# Substitutions in a nanobody designed against GreB

The target was transcription elongation factor GreB from Myxococcota.

Target sequence: MSNPNYITPAGARRLSEELGRLRSKDRPRTVQEVADAAAQGDRSENAEYIYGKRKLREIDRRMRYLTKRLESAMLVDPGQQRGNKVFFGATIDIEEESGARHTYQIVGEDETDSKSGKISWRSPVGRALLGKTAGDVVVVNRPVGDVELEILAVRYIPQVLPPRQPEPEVPVTADLDLSDDDDDDDDSEDDAS

Starting nanobody, numbered sequentially rather than by an antibody scheme: QVQLVESGGGVVQTGDSLMLSCTVSGHTSKIQSMGWFRQTPRKQREFVAAIALLIDYPIYGNSVKGRFTVSRDNAKNMVYLRMNSLKPEDTAVYFCAVNSNGNLRFRSEEYYTYWGQGTQVTVSS

Computed backbone of the complex, before any changes:
């Protein structure tokens, strides 16, 4: 079953800004650091060179990951949503059996933040809330035990994004290929994001 | 019910710059992204550039990266393609297109819902 990679405008902006920063700032700086270290005599004994090469590989891996996530994303603007049911982008006020109240927002997997109440539409809480409306009571199965939640309100809050700052141009010499250090140590490395 | 009109095409020489404009009118509230494509008589339509409007995110085709810039004027519902360092192989009919379904697959022409009529750019040697 093919599930879309849903994301809000704010989440997509955050990913694209990280990608831009990596592309226009972090990578060129790291390439220069590797080049400066390579000007030393013995590359195999130069900790700055070895460290810089590893850092460059990490940057490139992160850039590839972010590019794939953005190009596979389906942008869902909360300000374009209608109705009183919980769908992607909804902001939901809930009450637990204990009387404790929380506010959640249903967001994409790439933009979750437990401290601000941004929960994945694929999480146990997110899945239990989808399709429900105010007054509904849901049971959420969690590893630490089941919890009963009452939905108090469902609303959709438009996201207004400030203008994006232009990405500076990358110098032509910033694309340094150091293939003489052919290292295959990240064959099975998974992205922890 | 979205209408697109390209402008700014013309005949220029190798090395020149040119700016194309795309005016968008009609029911524009759901437009998520805008793209530029180009077509020569003997080749399939080629992705040139695109911008995700809600997040102001540009993407470029490999053959134009570093030479072309896509931008938007929010107040005028216009999108621009600034083309620098033009080459004879940039000669084509340039089309703007819009995507209203939220999909960020900018490079695929099948995801664009509305298309302009195109404007000719000719770069002589």
């Amino acid at each position: 079953m093919s599930n879309p990679n849903y994301i809000t405008p704010a989440g997509a902006r955050r990913l694209s800004e990280e990608l831009g920063r990596l592309r226009s700032k972090d990578r060129p700086r790291t390439v220069q650091e590797v080049a400066d270290a390579a000007a030393q005599g013995d590359r195999s004994e130069n900790a700055e060179y070895i460290y810089g090469k590893r850092k460059l590989r990490e940057i490139d891996r992160r850039m590839r990951y972010l590019t794939k996530r953005l190009e596979s994303a389906m942008l869902v603007d909360p300000g374009q949503q209608r109705g009183n049911k919980v769908f992607f982008g909804a902001t939901i006020d809930i009450e637990e059996e204990s009387g404790a109240r929380h506010t959640y927002q249903i967001v994409g997997e790439d933009e979750t933040d437990s401290k601000s109440g941004k929960i994945s539409w694929r999480s146990p809480v997110g899945r239990a809330l989808l399709g429900k409306t105010a007054g509904d009571v849901v049971v959420v199965n969690r590893p630490v035990g089941d919890v009963e939640l009452e939905i108090l309100a469902v609303r959709y809050i438009p996201q207004v994004l400030p203008p994006r700052q232009p990405e500076p141009e990358v110098p032509v010499t910033a694309d340094l290929d150091l293939s003489d250090d052919d290292d295959d140590d990240d064959d099975s490395e998974d992205d922890a994001s | 019910q979205v209408q697109l009109v390209e402008s700014g095409g013309g005949v220029v020489q190798t090395g020149d710059s040119l700016m194309l404009s795309c005016t968008v009118s009609g029911h524009t509230s759901k437009i998520q992204s805008m793209g530029w494509f180009r077509q020569t008589p003997r080749k399939q339509r080629e992705f040139v550039a695109a911008i995700a409007l809600l997040i102001d995110y540009p993407i470029y085709g490999n053959s134009v990266k570093g030479r072309f810039t896509v931008s938007r004027d929010n107040a005028k519902n216009m999108v621009y393609l600034r083309m620098n360092s033009l080459k004879p192989e940039d000669t084509a009919v340039y089309f703007c297109a819009v995507n209203s379904n939220g999909n960020l697959r900018f490079r695929s022409e099948e995801y664009y819902t509305y298309w302009g009529q195109g404007t000719q750019v000719t770069v002589s040697s």

Every structure and outcome here was predicted by computation, and none was tested experimentally.

1. The first variant, R105Y in the nanobody's CDR3 loop, scored below the starting design. The arginine had only grazed target E71, and with tyrosine the binder could not be placed reliably. Losing a positive charge near a glutamate may have mattered, but so faint a contact explained little. The starting sequence remained the working design.

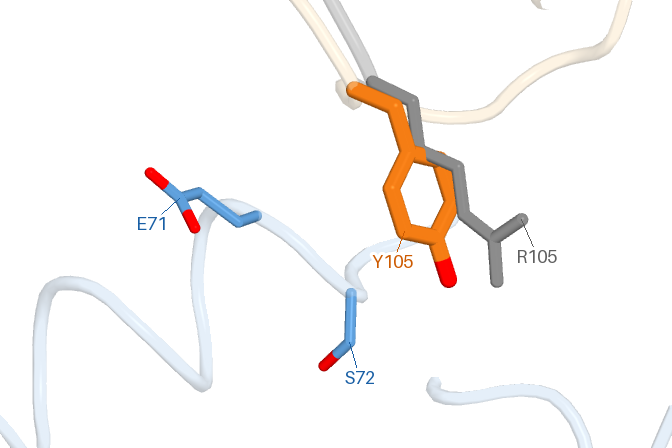
R105Y near target E71 and S72, with the old side chain gray, the new one orange and target residues blue. Here and below, any dashes link polar atoms that lie close in one sampled model; only those that persist from model to model count as bonds in the text.

2. Y57G, in CDR2, was a large predicted loss. The tyrosine had rested against target S16 and L70, both in helices, while the glycine variant had no dependable placement. Glycine removed the whole side chain and loosened the backbone, and either effect could have undermined this part of the interface. Y57 stayed.

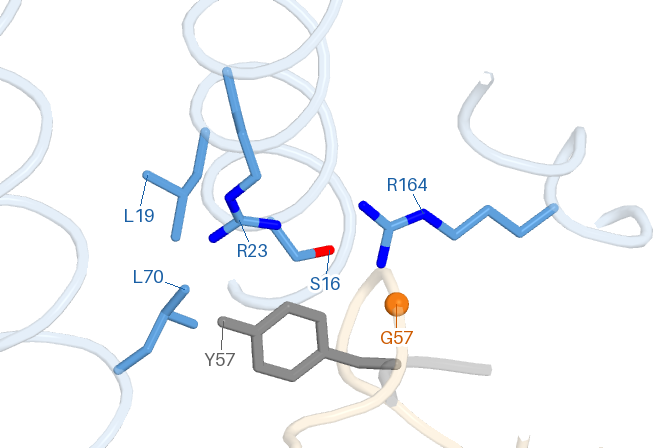
Y57G laid onto the earlier design's pose, with target S16, L19, R23, L70 and R164.

3. The CDR2 substitution L54Q was predicted to be helpful. Leucine had lain against target L75 and D77, presenting only hydrocarbon to the aspartate. Glutamine kept the L75 contact and formed a hydrogen bond to D77. Its amide probably suited this boundary between nonpolar and charged surface better, and Q54 entered the working design.

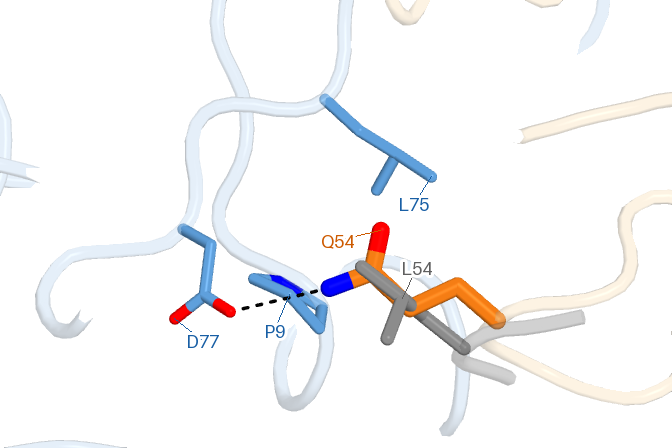
L54Q beside target P9, L75 and D77.

4. With Y57F, the variant scored below the working design and was set aside. Tyrosine had touched target S16, L19 and L70, whereas phenylalanine, lacking the hydroxyl, kept only the leucines. The binder also shifted, and its I55 lost both a contact with target P9 and a backbone hydrogen bond to target R13. The cost may have come from this wider rearrangement as much as from the missing hydroxyl itself.

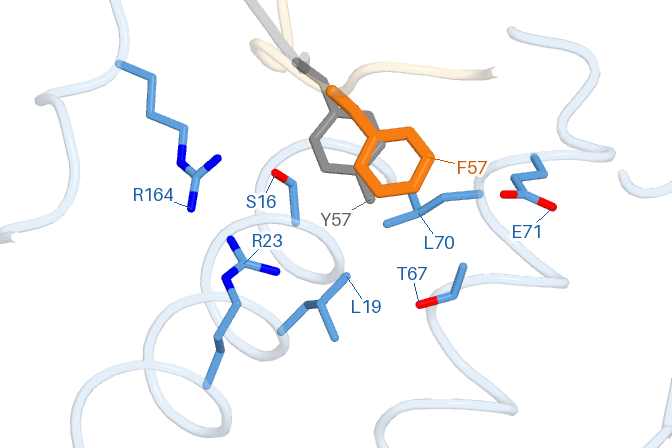
Y57F among target residues including S16, L19 and L70.

5. Making Q54R, I55Y and P58Y together in CDR2 was predicted to be very harmful. Beforehand, binder Q54 had hydrogen-bonded to target D77, I55 had nestled against target P9 and A12, and P58 had brushed target R164. Afterward, the binder's position was uncertain. Three larger side chains may have crowded the loop, but no single substitution could be blamed, and all were dropped.

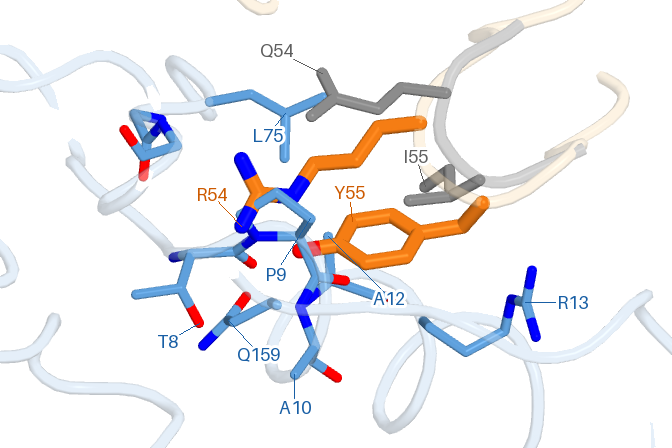
I55Y and Q54R laid onto the earlier design's pose, with target residues including P9, A12, R13, L75 and D77.

6. G102I, in CDR3, brought a predicted loss. Glycine had made a main-chain hydrogen bond with L75 in a target strand. Isoleucine preserved that bond and added a contact with target M74, so the contacts did not explain the result. One possibility is that a branched side chain strained a loop shape that glycine adopted easily. The working design kept G102.

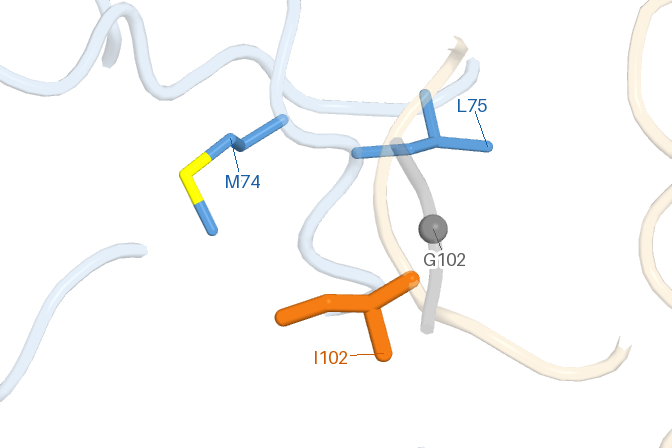
G102I next to target M74 and L75.

7. Nearby in CDR3, L104Y was predicted to be harmful. Leucine had fitted against target L70, A73 and L75 while its backbone hydrogen-bonded to that of A73. Tyrosine retained only the L75 contact, the binder moved, and the main-chain bond between binder G102 and target L75 disappeared. The larger ring probably could not fit without pulling CDR3 off the strand, and L104 was retained.

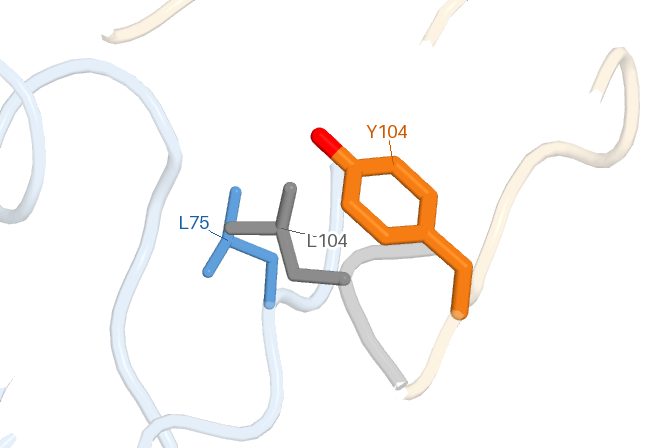
L104Y beside target L75, with the old binder laid onto the new pose.

8. P58D, in CDR2, scored above the working design and was carried forward. Proline had made only glancing contact with target R164, and aspartate had no consistent partner, so direct contacts did not account for the gain. Removing proline may have relaxed the loop, or a negative charge may have suited the target's nearby arginines.

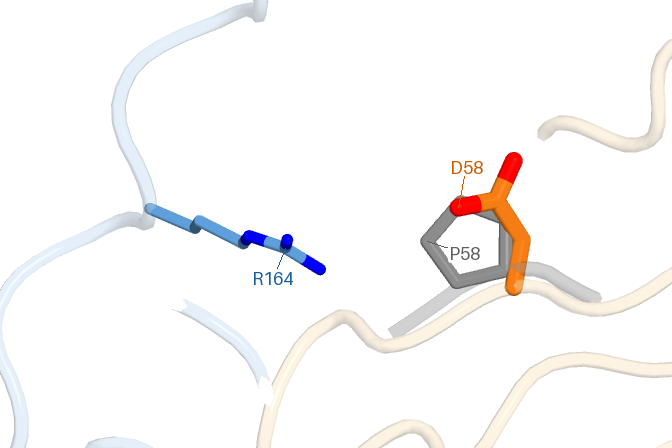
P58D with target R164.

9. Y57F, now made alongside D58, was predicted to be harmless but brought no gain. The ring stayed against target L19 and L70 and exchanged target S16 for E71. Binder Q54 lost its hydrogen bond to target D77 but made one through its backbone to target R13, while binder L104 gained contact with target L70. These changes may have roughly cancelled, and the working design kept tyrosine.

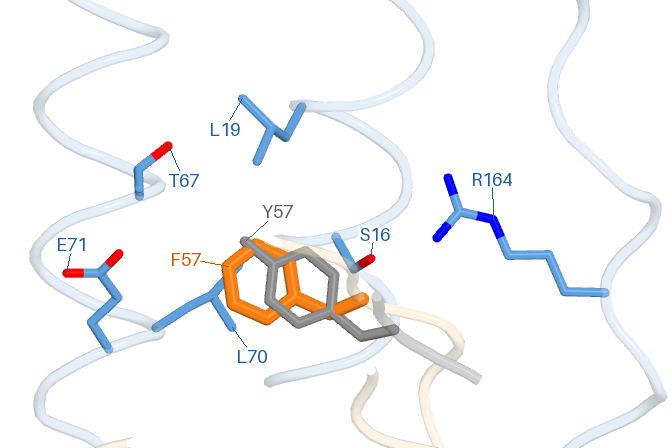
Y57F with target residues including S16, L19, L70 and E71.

10. The Q54K variant scored about level with the working design. Both side chains lay against target P9, and lysine replaced the hydrogen bond to target D77 with a salt bridge. Either donor apparently served the aspartate, perhaps because the cost of drawing a charge out of water offset the added attraction. Q54 remained.

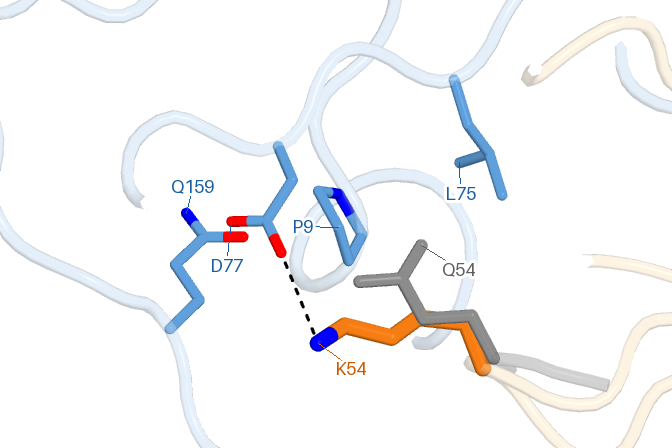
Q54K near target P9, L75, D77 and Q159.

11. D56E, in CDR2, produced a predicted gain. Aspartate had leaned on target R164 and hydrogen-bonded to it through the binder's backbone. Glutamate kept those interactions, added a hydrogen bond to the backbone of R164, and formed a salt bridge with target R13. Since the charge was unchanged, the extra reach of one methylene group was the likely advantage. E56 joined the working design.

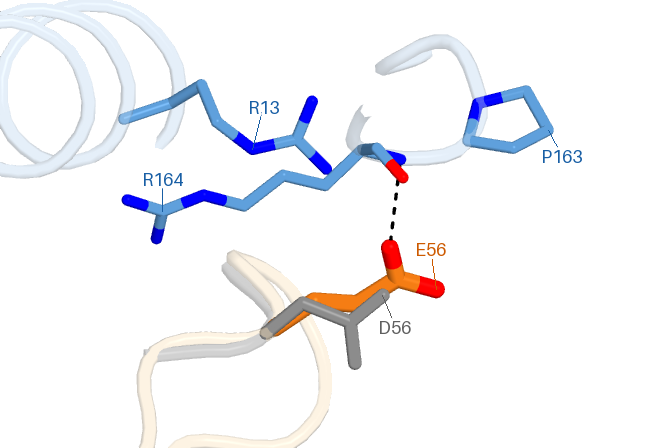
D56E with target R13, P163 and R164.

12. On this new background, Y57F scored below the working design and was not kept. Both rings touched target S16, L19 and L70, so the differences lay elsewhere. Binder I55 and L104 gained contacts with target L75 and L70 respectively, and binder D58 formed a salt bridge with target R23. However, binder E56 lost its salt bridge with target R13, which may have outweighed those additions.

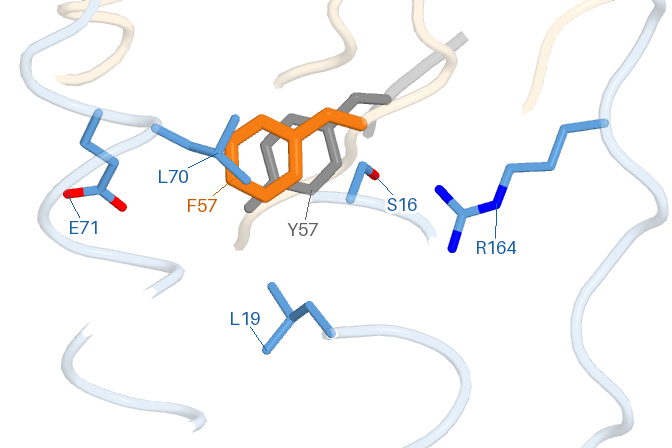
Y57F beside target S16, L19, L70, E71 and R164.

13. E109P, in CDR3, was predicted to be neutral. Neither glutamate nor proline made lasting contact with the target, which probably explained why removing a charge and restricting the backbone mattered so little. The working design was unchanged.

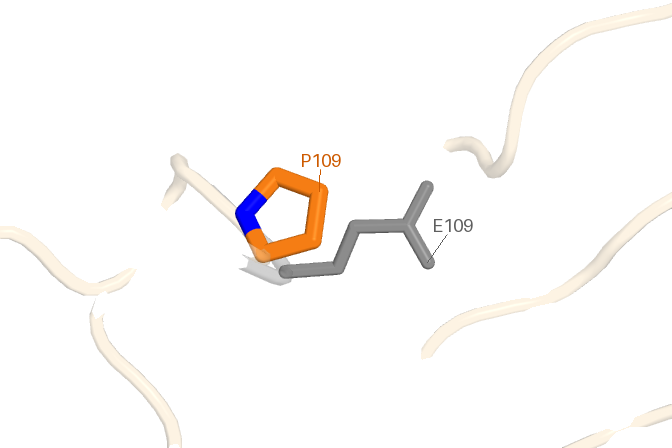
E109P, with no target residue close enough to be drawn.

14. A variant combining A52I and Y57F in CDR2 with S100K in CDR3 scored above the working design and replaced it. I52 just reached target L75, where alanine had made no regular contact. F57 kept the ring's contacts with target S16, L19 and L70, and neither residue at position 100 engaged the target consistently. Binder D58 gained a salt bridge and a backbone hydrogen bond to target R23, although it also came near the like charge of target E167. Backbone hydrogen bonds were lost between binder E56 and target R164, and between binder G102 and target L75. Engaging R23 while retaining the salt bridge to target R13 may have helped, but the gain could not be assigned to any one substitution.

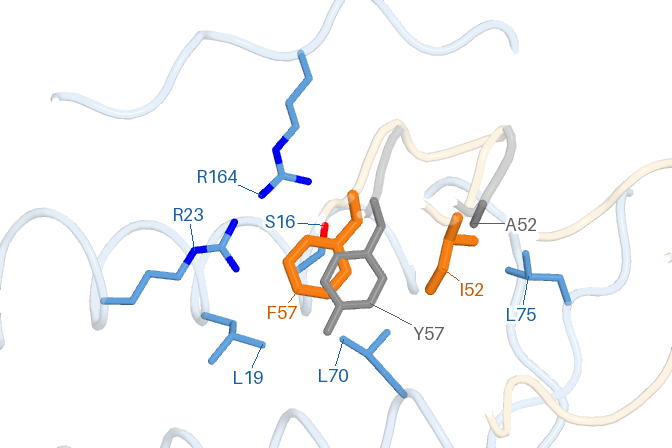
Y57F and A52I with target S16, L19, R23, L70, L75 and R164.

15. Repeating E109P on the updated working design again gave neither a predicted gain nor a loss. The position still had no regular target partner with either residue, consistent with a tolerant site outside the interface. E109 was left in place.

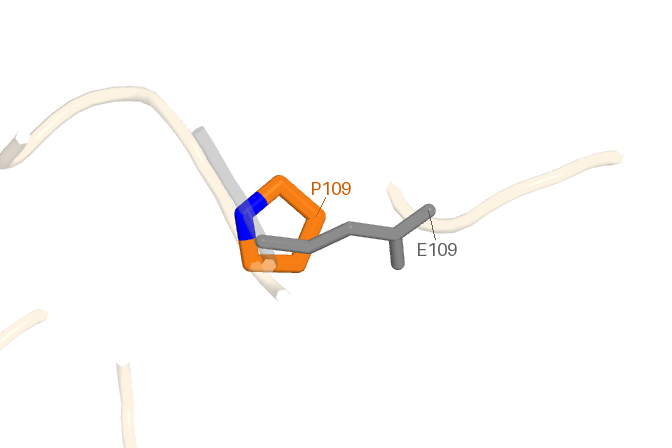
E109P, without any target residue near enough to show.

16. I55E, in CDR2, scored far below the working design and was discarded. Isoleucine had sat against P9, A12 and R13 on a target helix, with its backbone hydrogen-bonded to R13. The glutamate variant yielded no trustworthy arrangement of the complex. Despite the neighboring arginine, this patch probably called for a nonpolar side chain, since burying a carboxylate against proline and alanine is costly.

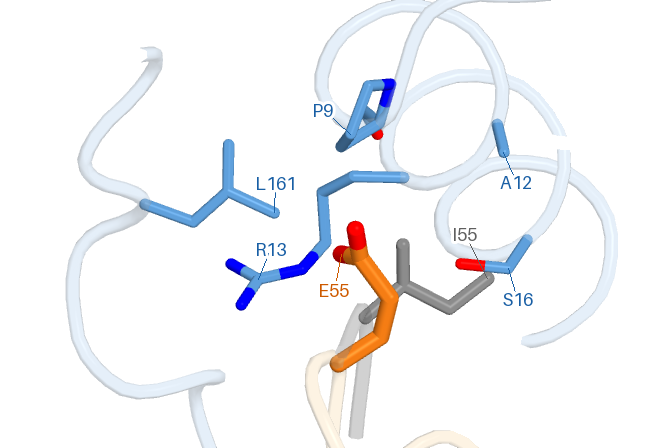
I55E laid onto the earlier design's pose, with target P9, A12, R13, S16 and L161.

17. At the same position, I55D was a large predicted loss. Isoleucine's fit against target P9, A12 and R13 again gave way to a complex that could not be modelled with confidence. Acids of both lengths had now fared badly, suggesting that charge and lost nonpolar surface mattered more than reach. I55 stayed.

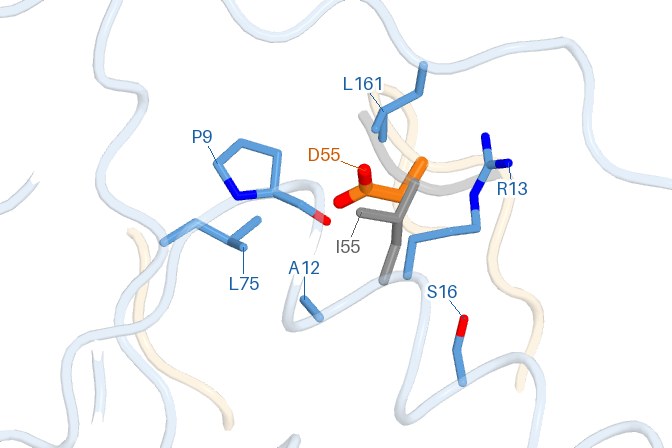
I55D laid onto the earlier design's pose, with target residues including P9, A12 and R13.

The best design overall was variant 14, which carried A52I, L54Q, D56E, Y57F, P58D and S100K. It scored far above the starting nanobody, and its interface was predicted with confidence.

Final sequence: QVQLVESGGGVVQTGDSLMLSCTVSGHTSKIQSMGWFRQTPRKQREFVAAIILQIEFDIYGNSVKGRFTVSRDNAKNMVYLRMNSLKPEDTAVYFCAVNKNGNLRFRSEEYYTYWGQGTQVTVSS

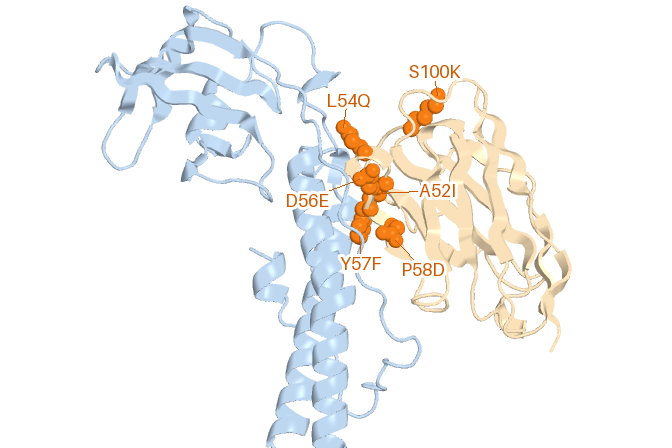
The whole final complex, with the target pale blue, the binder pale orange and side chains that differ from the start as orange spheres.

Against this target, the predictions favored a CDR2 that matched nonpolar and charged patches position by position. Binder position 54 did best with a hydrogen-bond donor for target D77, with glutamine and lysine about equal. Position 55 favored nonpolar isoleucine against target P9 and A12, and position 56 favored glutamate, long enough to reach target R13 while touching R164. Position 57 called for an aromatic ring against target L19 and L70, although phenylalanine on its own never scored above tyrosine. Aspartate was preferred to proline at position 58 and ultimately paired with target R23, while binder I59 rested on target T67.

In CDR3, the predictions favored glycine at 102 and leucine at 104, beside the target strand from A73 to L75. In the final complex, binder N103 also met target M74, F106 lay against target T67, L70 and E71, and R107 formed a salt bridge with target E71, though these binder positions were never varied.

The predictions argued most strongly against an acid at binder position 55, glycine at 57, or enlarging 54, 55 and 58 together. They also disfavored isoleucine at 102 and tyrosine at 104 or 105.